# Side-chain changes in a minibinder against a putative competence-damage inducible protein

An exposed β-strand offers a binder backbone hydrogen bonds, but water can satisfy the same groups. A partner therefore has to pair with the strand while also accommodating the nonpolar, aromatic and charged side chains around it. That is the problem posed by this site on the putative competence-damage inducible protein from Actinomycetaceae.

The target sequence, which may be one domain of the protein, is: MARTDAVTHLPALIASLTERGRTIAVAESLTGGRVASAIVSVPGASACFQGGVVAYASEAKAVILGVSRARLEETGPVDGVVAEQMAAGVAKLFDADFAVATTGVAGPGSADGHEAGTVWIGIRTPQGTTSELFHFAGNRDEVRNAAVLEALGIIERASAK

The starting design, a 90-residue minibinder, is: MKKVLKVEVEDSNGNEHYYEYEVEDTPESIIEAVKDFLEKLIERYDDEEVAEKVLENLKKNPKDKKQTYLYPSKGGIMLRITFRLEDLEQ

The two are predicted to dock like this:
């Protein structure tokens, strides 16, 4: 099932993180700030949300988030390790317990050697950093929104542990 | 080396389906299992177009340990298809 209910769960997620003294940050590429926007839409988000970075250009991923330039040269920005490094980088930048990162191709058309709808979502937790590969259908806006919903769902599941 | 390809399908009507395939750890073996699964997906959902899109993308990285497809199918049904490639013995 698509994570269409992830926004509905945001108030409970924010309350849970706040009660546990846990913080979150986000690193966004294709989603362009929409993950952060969804989080701040919840009253009280400032108690757990530290902030985020929109690192749209590949060089911004390296300079701001510390993503390996060698990896970016080898694979381009749509890559699981790049997503992991974006998440780890933004968690370090904001001193956050959890961080999620989005990088992928929203469309129209393919980019960076990948079809539209190809998205890696990285997640940083106190236990480490991993990533997941998603293939979304739809136009540019639908892909970006689906990535937001999956990123929010990943934060919810990762922080419940 | 032998692996298990696990396939999970969830649809927006609440149905869930599971498949497992014993495969060799080669792209060719994995892709053959995926094609067999996709024939069953076509039979269940009557949607060759979704199956073709899934196959096209999976062929690019057939040995990824986990990947998830979220595609609309006929009748306004959304499909969530997750492929996992795991060791045969745990």
């Amino acid at each position: 099932m698509a994570r269409t209910d992830a926004v509905t769960h945001l108030p409970a997620l924010i309350a849970s993180l706040t009660e546990r003294g846990r913080t979150i940050a986000v690193a966004e590429s294709l989603t362009g700030g929409r993950v952060a926007s969804a989080i701040v839409s919840v009253p009280g988000a400032s108690a757990c949300f530290q902030g985020g970075v929109v690192a749209y250009a590949s060089e911004a991923k390296a300079v701001i988030l510390g993503v390996s330039r060698a990896r970016l040269e080898e694979t381009g920005p749509v890559d699981g390790v790049v997503a992991e490094q974006m998440a780890a980088g933004v968690a370090k930048l904001f001193d956050a317990d959890f961080a999620v990162a989005t990088t992928g191709v929203a469309g129209p058309g393919s980019a960076d050697g990948h079809e539209a709808g190809t998205v890696w979502i990285g997640i940083r937790t106190p236990q480490g950093t991993t990533s997941e590969l998603f293939h979304f259908a739809g136009n540019r806006d639908e892909v970006r929104n689906a990535a937001v919903l999956e990123a929010l769902g990943i934060i919810e599941r990762a922080s419940a542990k | 080396m032998k692996k298990v390809l696990k396939v999970e399908v969830e649809d927006s009507n609440g149905n869930e389906h599971y498949y497992e395939y014993e495969v060799e750890d080669t792209p060719e073996s994995i892709i053959e299992a995926v094609k067999d699964f996709l024939e069953k997906l076509i039979e269940r959902y009557d949607d060759e177009e979704v199956a073709e899109k899934v196959l096209e993308n999976l062929k690019k990285n057939p040995k990824d340990k986990k990947q998830t497809y979220l595609y609309p199918s006929k009748g306004g049904i959304m499909l969530r298809i997750t492929f996992r490639l795991e060791d045969l013995e745990q």

All structures and all shifts in binding described here come from computation, not experiment.

In the starting model, strand 3 of the binder runs alongside the target, with binder T68 and L70 making backbone hydrogen bonds to the stretch containing target L133, H135 and A137. Around this pairing, binder K60, K66 and R80 form salt bridges with target E115, E132 and E150, respectively. Each round makes one change to the parent, meaning the best design up to that point.

## Round 1: Y69→F

Benchmarked against the parent, the Y69→F variant ranks far higher for predicted binding. Binder Y69, on strand 3, lies against target H135 and hydrogen-bonds to it. Phenylalanine lacks the hydroxyl and gives up that bond, but keeps the ring contact. The ring thus appears to be the useful part, while the hydroxyl may cost more to strip of water than its bond repays. F69 is carried forward.

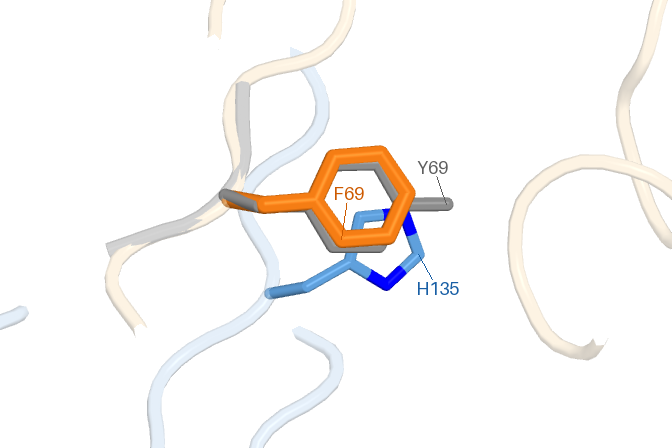
Binder Y69→F beside target H135, with the old side chain in gray, the new one in orange and the target in blue. These views use one predicted model apiece and draw its polar contacts as dashes; the text goes by what most predictions agree on, which may be fewer bonds.

## Round 2: P72→Y

It would seem that P72→Y leaves modelled affinity for the target far lower. Binder P72, on strand 3, rests against target A137, whereas the tyrosine variant cannot be placed reliably. A compact proline may suit this spot better than a large aromatic ring, although no dependable structure confirms it. The parent keeps P72.

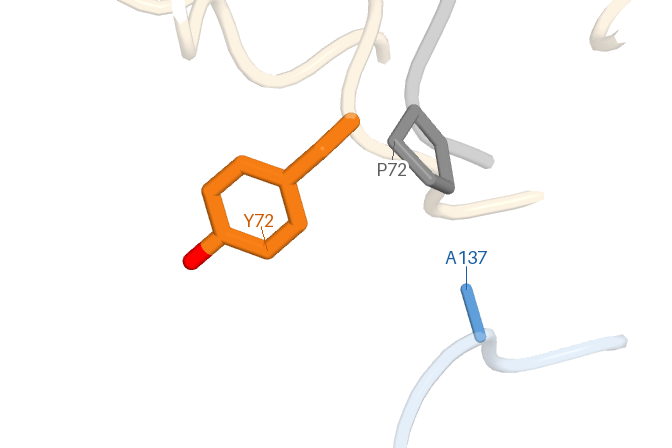
Binder P72→Y, shown with target A137.

## Round 3: L70→F

What L70→F produces is much weaker predicted binding. Binder L70 contacts target A2 and F136 while its backbone pairs with target H135 and A137. Phenylalanine preserves the pairing and the F136 contact, but exchanges A2 for target F134 and E150. One reading is that the rigid ring fits this space poorly and crowds the E150 carboxylate, so that touching new residues brings no benefit. L70 stays.

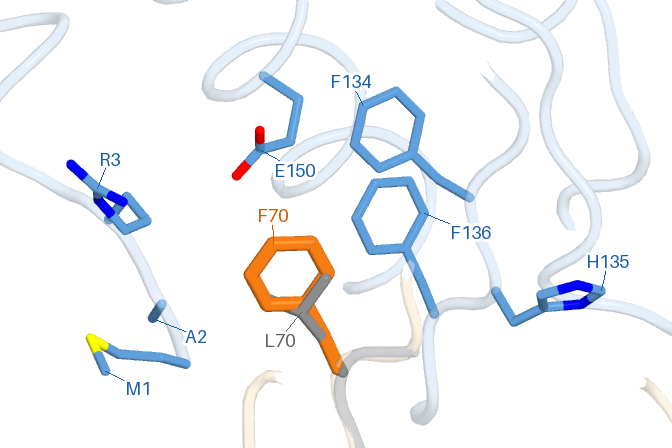
Binder L70→F among target M1, A2, R3, F134, H135, F136 and E150.

## Round 4: N57→D

The computed outcome of N57→D for engagement of the target is a large loss. From helix 2, binder N57 hydrogen-bonds to target E115 and touches target H135. The aspartate variant has no trustworthy bound arrangement. Aspartate is similar in size but replaces a hydrogen-bond donor with a negative charge, which plausibly repels E115. The change is set aside.

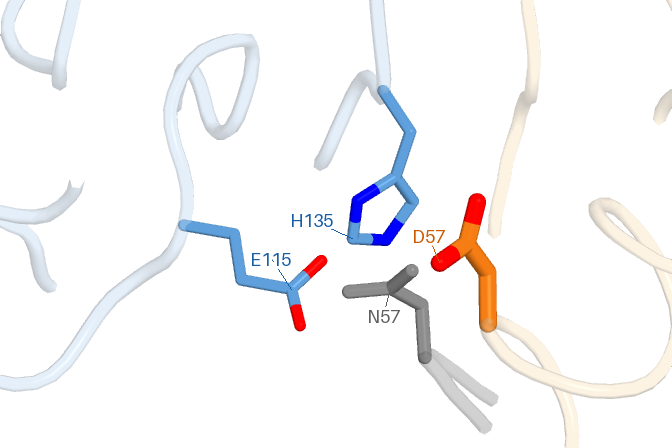
Binder N57→D, shown with target E115 and H135.

## Round 5: K60→N

K60→N is expected to leave binding about as it is. Binder K60, also on helix 2, forms a salt bridge with target E115, while the shorter, neutral asparagine makes no lasting contact with the target. The bridge seems to contribute little, as is common for ion pairs that compete with water. The parent retains K60.

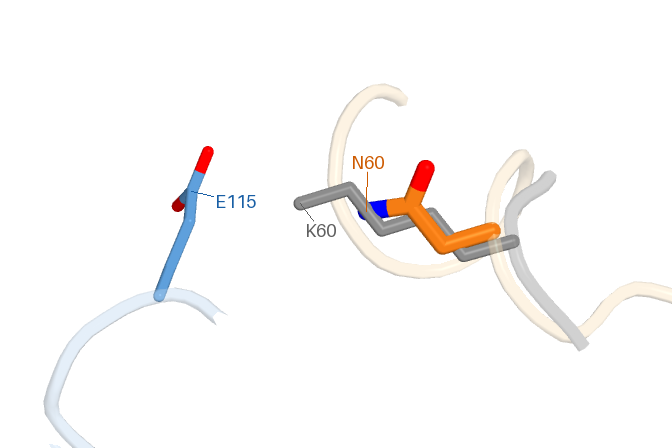
Binder K60→N, shown with target E115.

## Round 6: F69→Q

Set against the parent, the F69→Q variant ranks far lower for predicted binding. The change removes the binder ring that lies on target H135, and the resulting complex is too uncertain to interpret. Glutamine could in principle hydrogen-bond to histidine, but a flexible amide is probably a poor substitute for a flat nonpolar face. F69 remains.

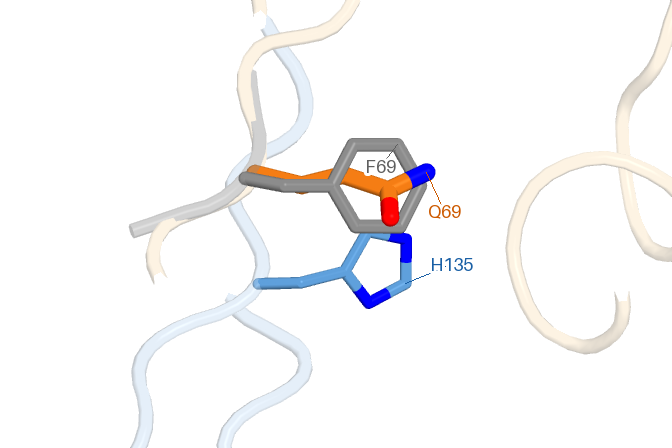
Binder F69→Q, shown with target H135.

## Round 7: T68→L

T68→L appears to leave computed affinity much lower. Binder T68 sits within the paired strand, with its backbone bonded to target L133 and H135 and its side chain against target F134. No reliable placement emerges for leucine. Threonine is small and β-branched, which favors extended strands, so leucine may either crowd F134 or loosen the pairing. T68 is kept.

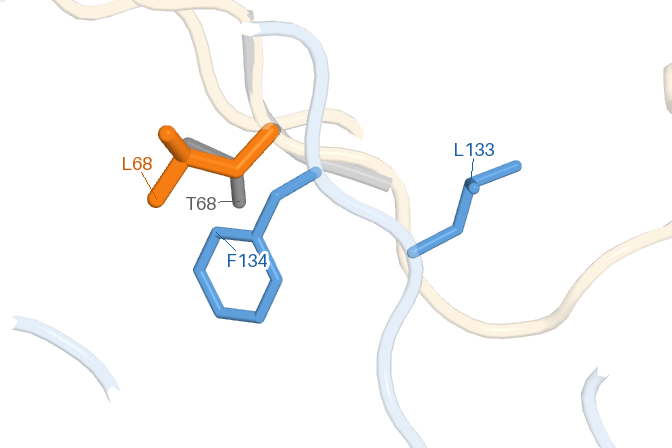
Binder T68→L, shown with target L133 and F134.

## Round 8: N61→Y

Where the target is concerned, N61→Y produces tighter predicted binding. Binder N61, in a loop, touches only target L133. Tyrosine keeps that contact, reaches target H114 and H135, and hydrogen-bonds to H114, while binder N57 loses its contact with H135. The gain plausibly comes from a ring broad enough to span the leucine and the histidines while still offering a polar group. Y61 joins F69 in the parent.

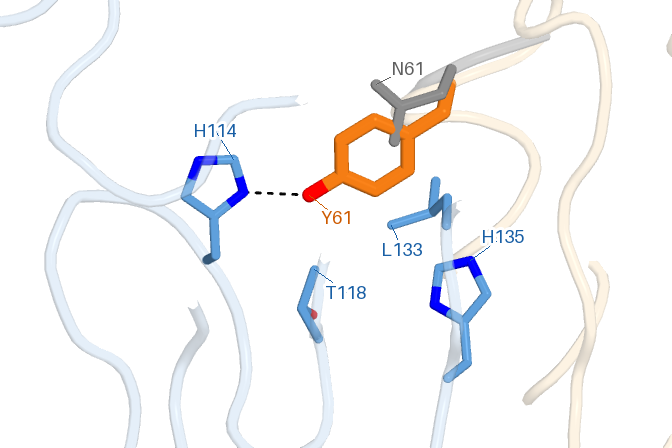
Binder N61→Y among target H114, T118, L133 and H135.

## Round 9: N57→I

For modelled engagement of the target, the outcome of N57→I is essentially no change. Isoleucine gives up the hydrogen bond to target E115 and instead lies against both E115 and target H135. Elsewhere, binder K53 gains a salt bridge to E115, binder D64 shifts from target W120 to L133, binder P72 loses touch with target A137, and binder R80 nears the like-charged target R157.

These gains and losses may cancel. Taken with round 4, the result suggests that position 57 tolerates losing its amide but not gaining a negative charge. N57 stays.

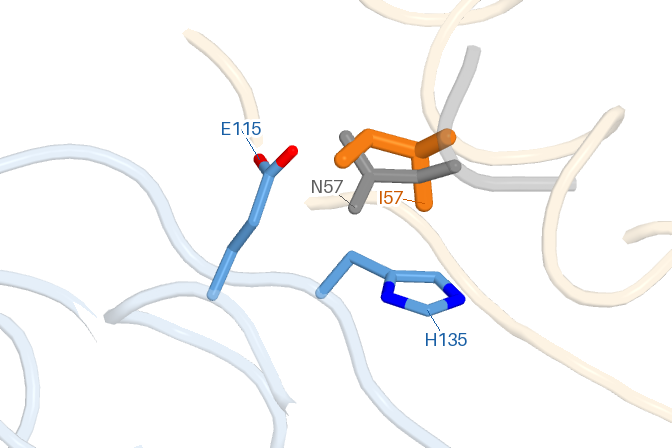
Binder N57→I, shown with target E115 and H135.

## Round 10: F69→N

F69→N is expected to weaken binding greatly. The parent's ring covers target H135, whereas the asparagine variant yields no dependable bound structure. Both amides tried at binder position 69 fare poorly, and tyrosine also trails phenylalanine, which supports the inference that this position prefers a wholly nonpolar ring. The parent keeps F69.

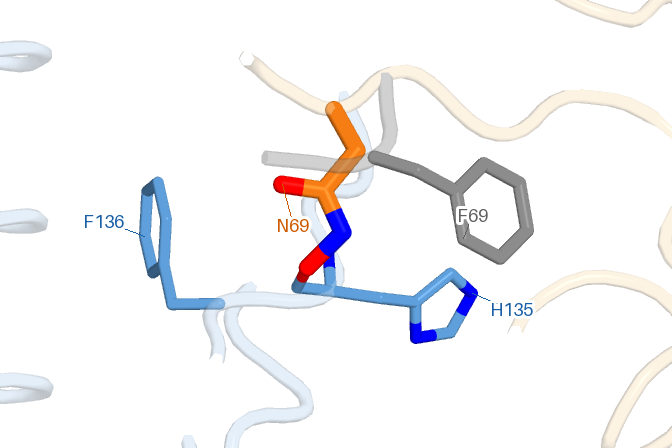
Binder F69→N, shown with target H135 and F136.

## Round 11: Q67→I

Compared with the parent, the Q67→I variant ranks far lower for computed binding. Binder Q67, on strand 3, leans on target L133 and hydrogen-bonds to target H135, and isoleucine preserves only the L133 contact. Binder N57 now touches and hydrogen-bonds to H135, and binder Y61 switches its hydrogen bond from target H114 to T118. The glutamine amide seems to supply a polar link that these rearrangements cannot replace. Q67 is retained.

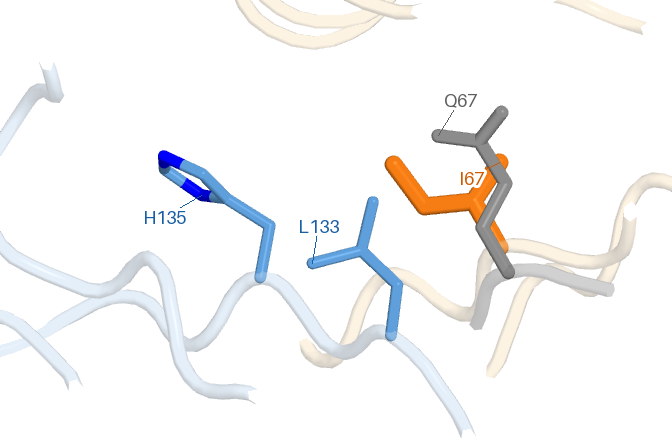
Binder Q67→I, shown with target L133 and H135.

## Round 12: D64→V

It would seem that D64→V leaves predicted affinity far higher. Binder D64 places a charged loop side chain against target W120. Valine maintains contact with W120 and adds target L133, probably suiting this nonpolar patch without the cost of dehydrating a carboxylate. Other adjustments may contribute, since binder N57 gains packing and a hydrogen bond with target H135, and binder L70 regains contact with target A2. V64 is carried forward with F69 and Y61.

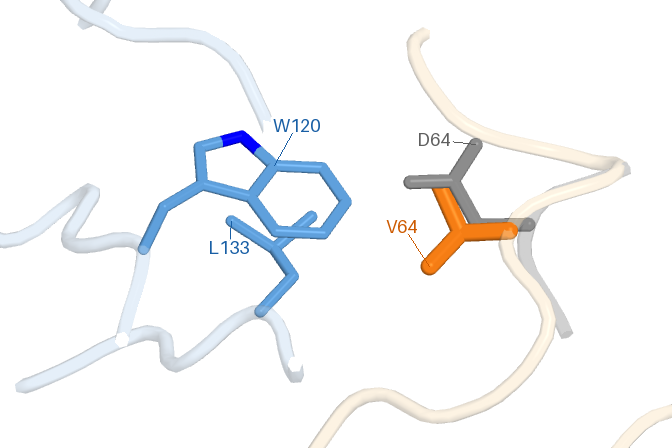
Binder D64→V, shown with target W120 and L133.

## Round 13: E56→D

What E56→D produces in the model is practically unaltered binding. Neither glutamate nor the shorter aspartate at this position on binder helix 2 makes persistent contact with the target. The charge is also conserved, so the interface presumably sees little difference. E56 remains.

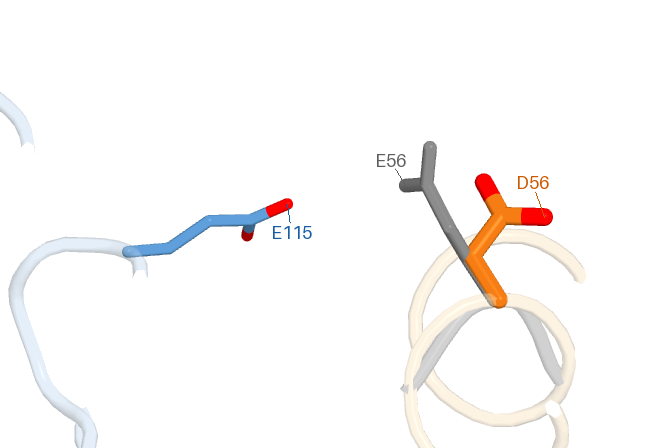
Binder E56→D, shown with target E115.

## Round 14: S12→W

The predicted outcome of S12→W for engagement of the target is a loss. Binder S12, in a loop, touches target M1. Tryptophan finds no stable contact despite its size, and binder L70 loses its contact with target A2. The bulky indole may disturb the way the target's N-terminus lies against the binder. S12 is kept.

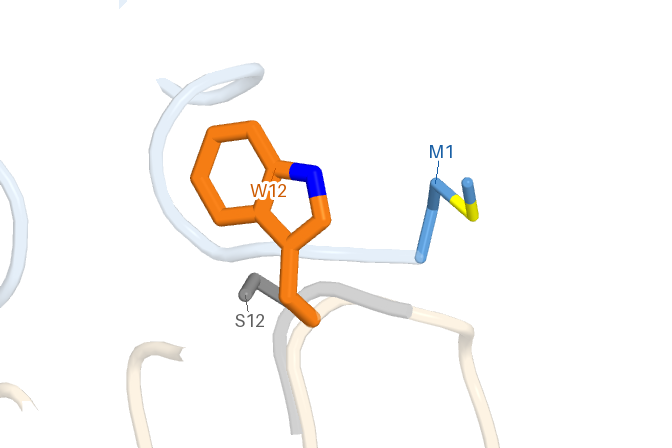
Binder S12→W, shown with target M1.

## Round 15: Y71→Q

Y71→Q is expected to leave binding roughly where it is. Binder Y71, on strand 3, lies across target H135, F136 and A137. Glutamine replaces this packing with a hydrogen bond to the H135 backbone. The two interactions may be of similar worth, or neither may matter much. The parent retains Y71.

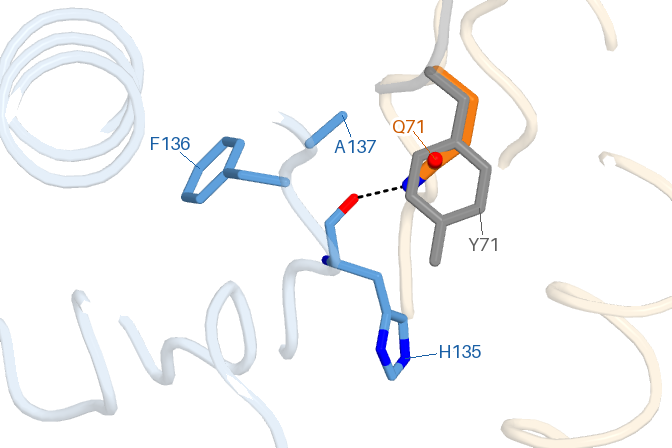
Binder Y71→Q, shown with target H135, F136 and A137.

## N61→Y + D64→V + Y69→F

The best design in the series carries N61→Y + D64→V + Y69→F. It ranks far above the starting design for predicted binding, and its interface is modelled with confidence.

Its sequence is: MKKVLKVEVEDSNGNEHYYEYEVEDTPESIIEAVKDFLEKLIERYDDEEVAEKVLENLKKYPKVKKQTFLYPSKGGIMLRITFRLEDLEQ

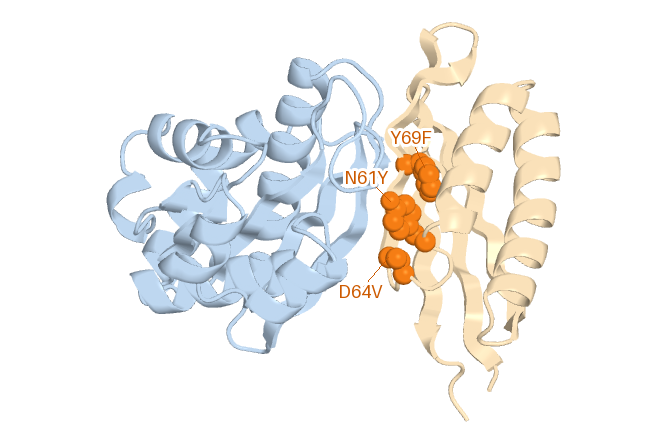
The whole final complex, with the target in pale blue, the binder in pale orange and the side chains that differ from the start as orange spheres.

## What the target wants from a binder

The predictions favor a binder strand that pairs with the target backbone from L133 to A137 and carries side chains of modest size at T68, L70 and P72. Around target H135, they favor a nonpolar ring at binder position 69 together with a hydrogen-bonding glutamine at 67. In the adjoining binder loop, they prefer tyrosine at 61, reaching target H114, L133 and H135, and a small nonpolar residue such as valine at 64, against target W120 and L133.

Other binder positions appear more permissive, since E56→D, N57→I, K60→N and Y71→Q each leave predicted binding about the same. The predictions disfavor polar replacements at binder position 69, loss of the amide at 67, a negative charge at 57 near target E115, and added bulk at binder positions 12, 68, 70 and 72.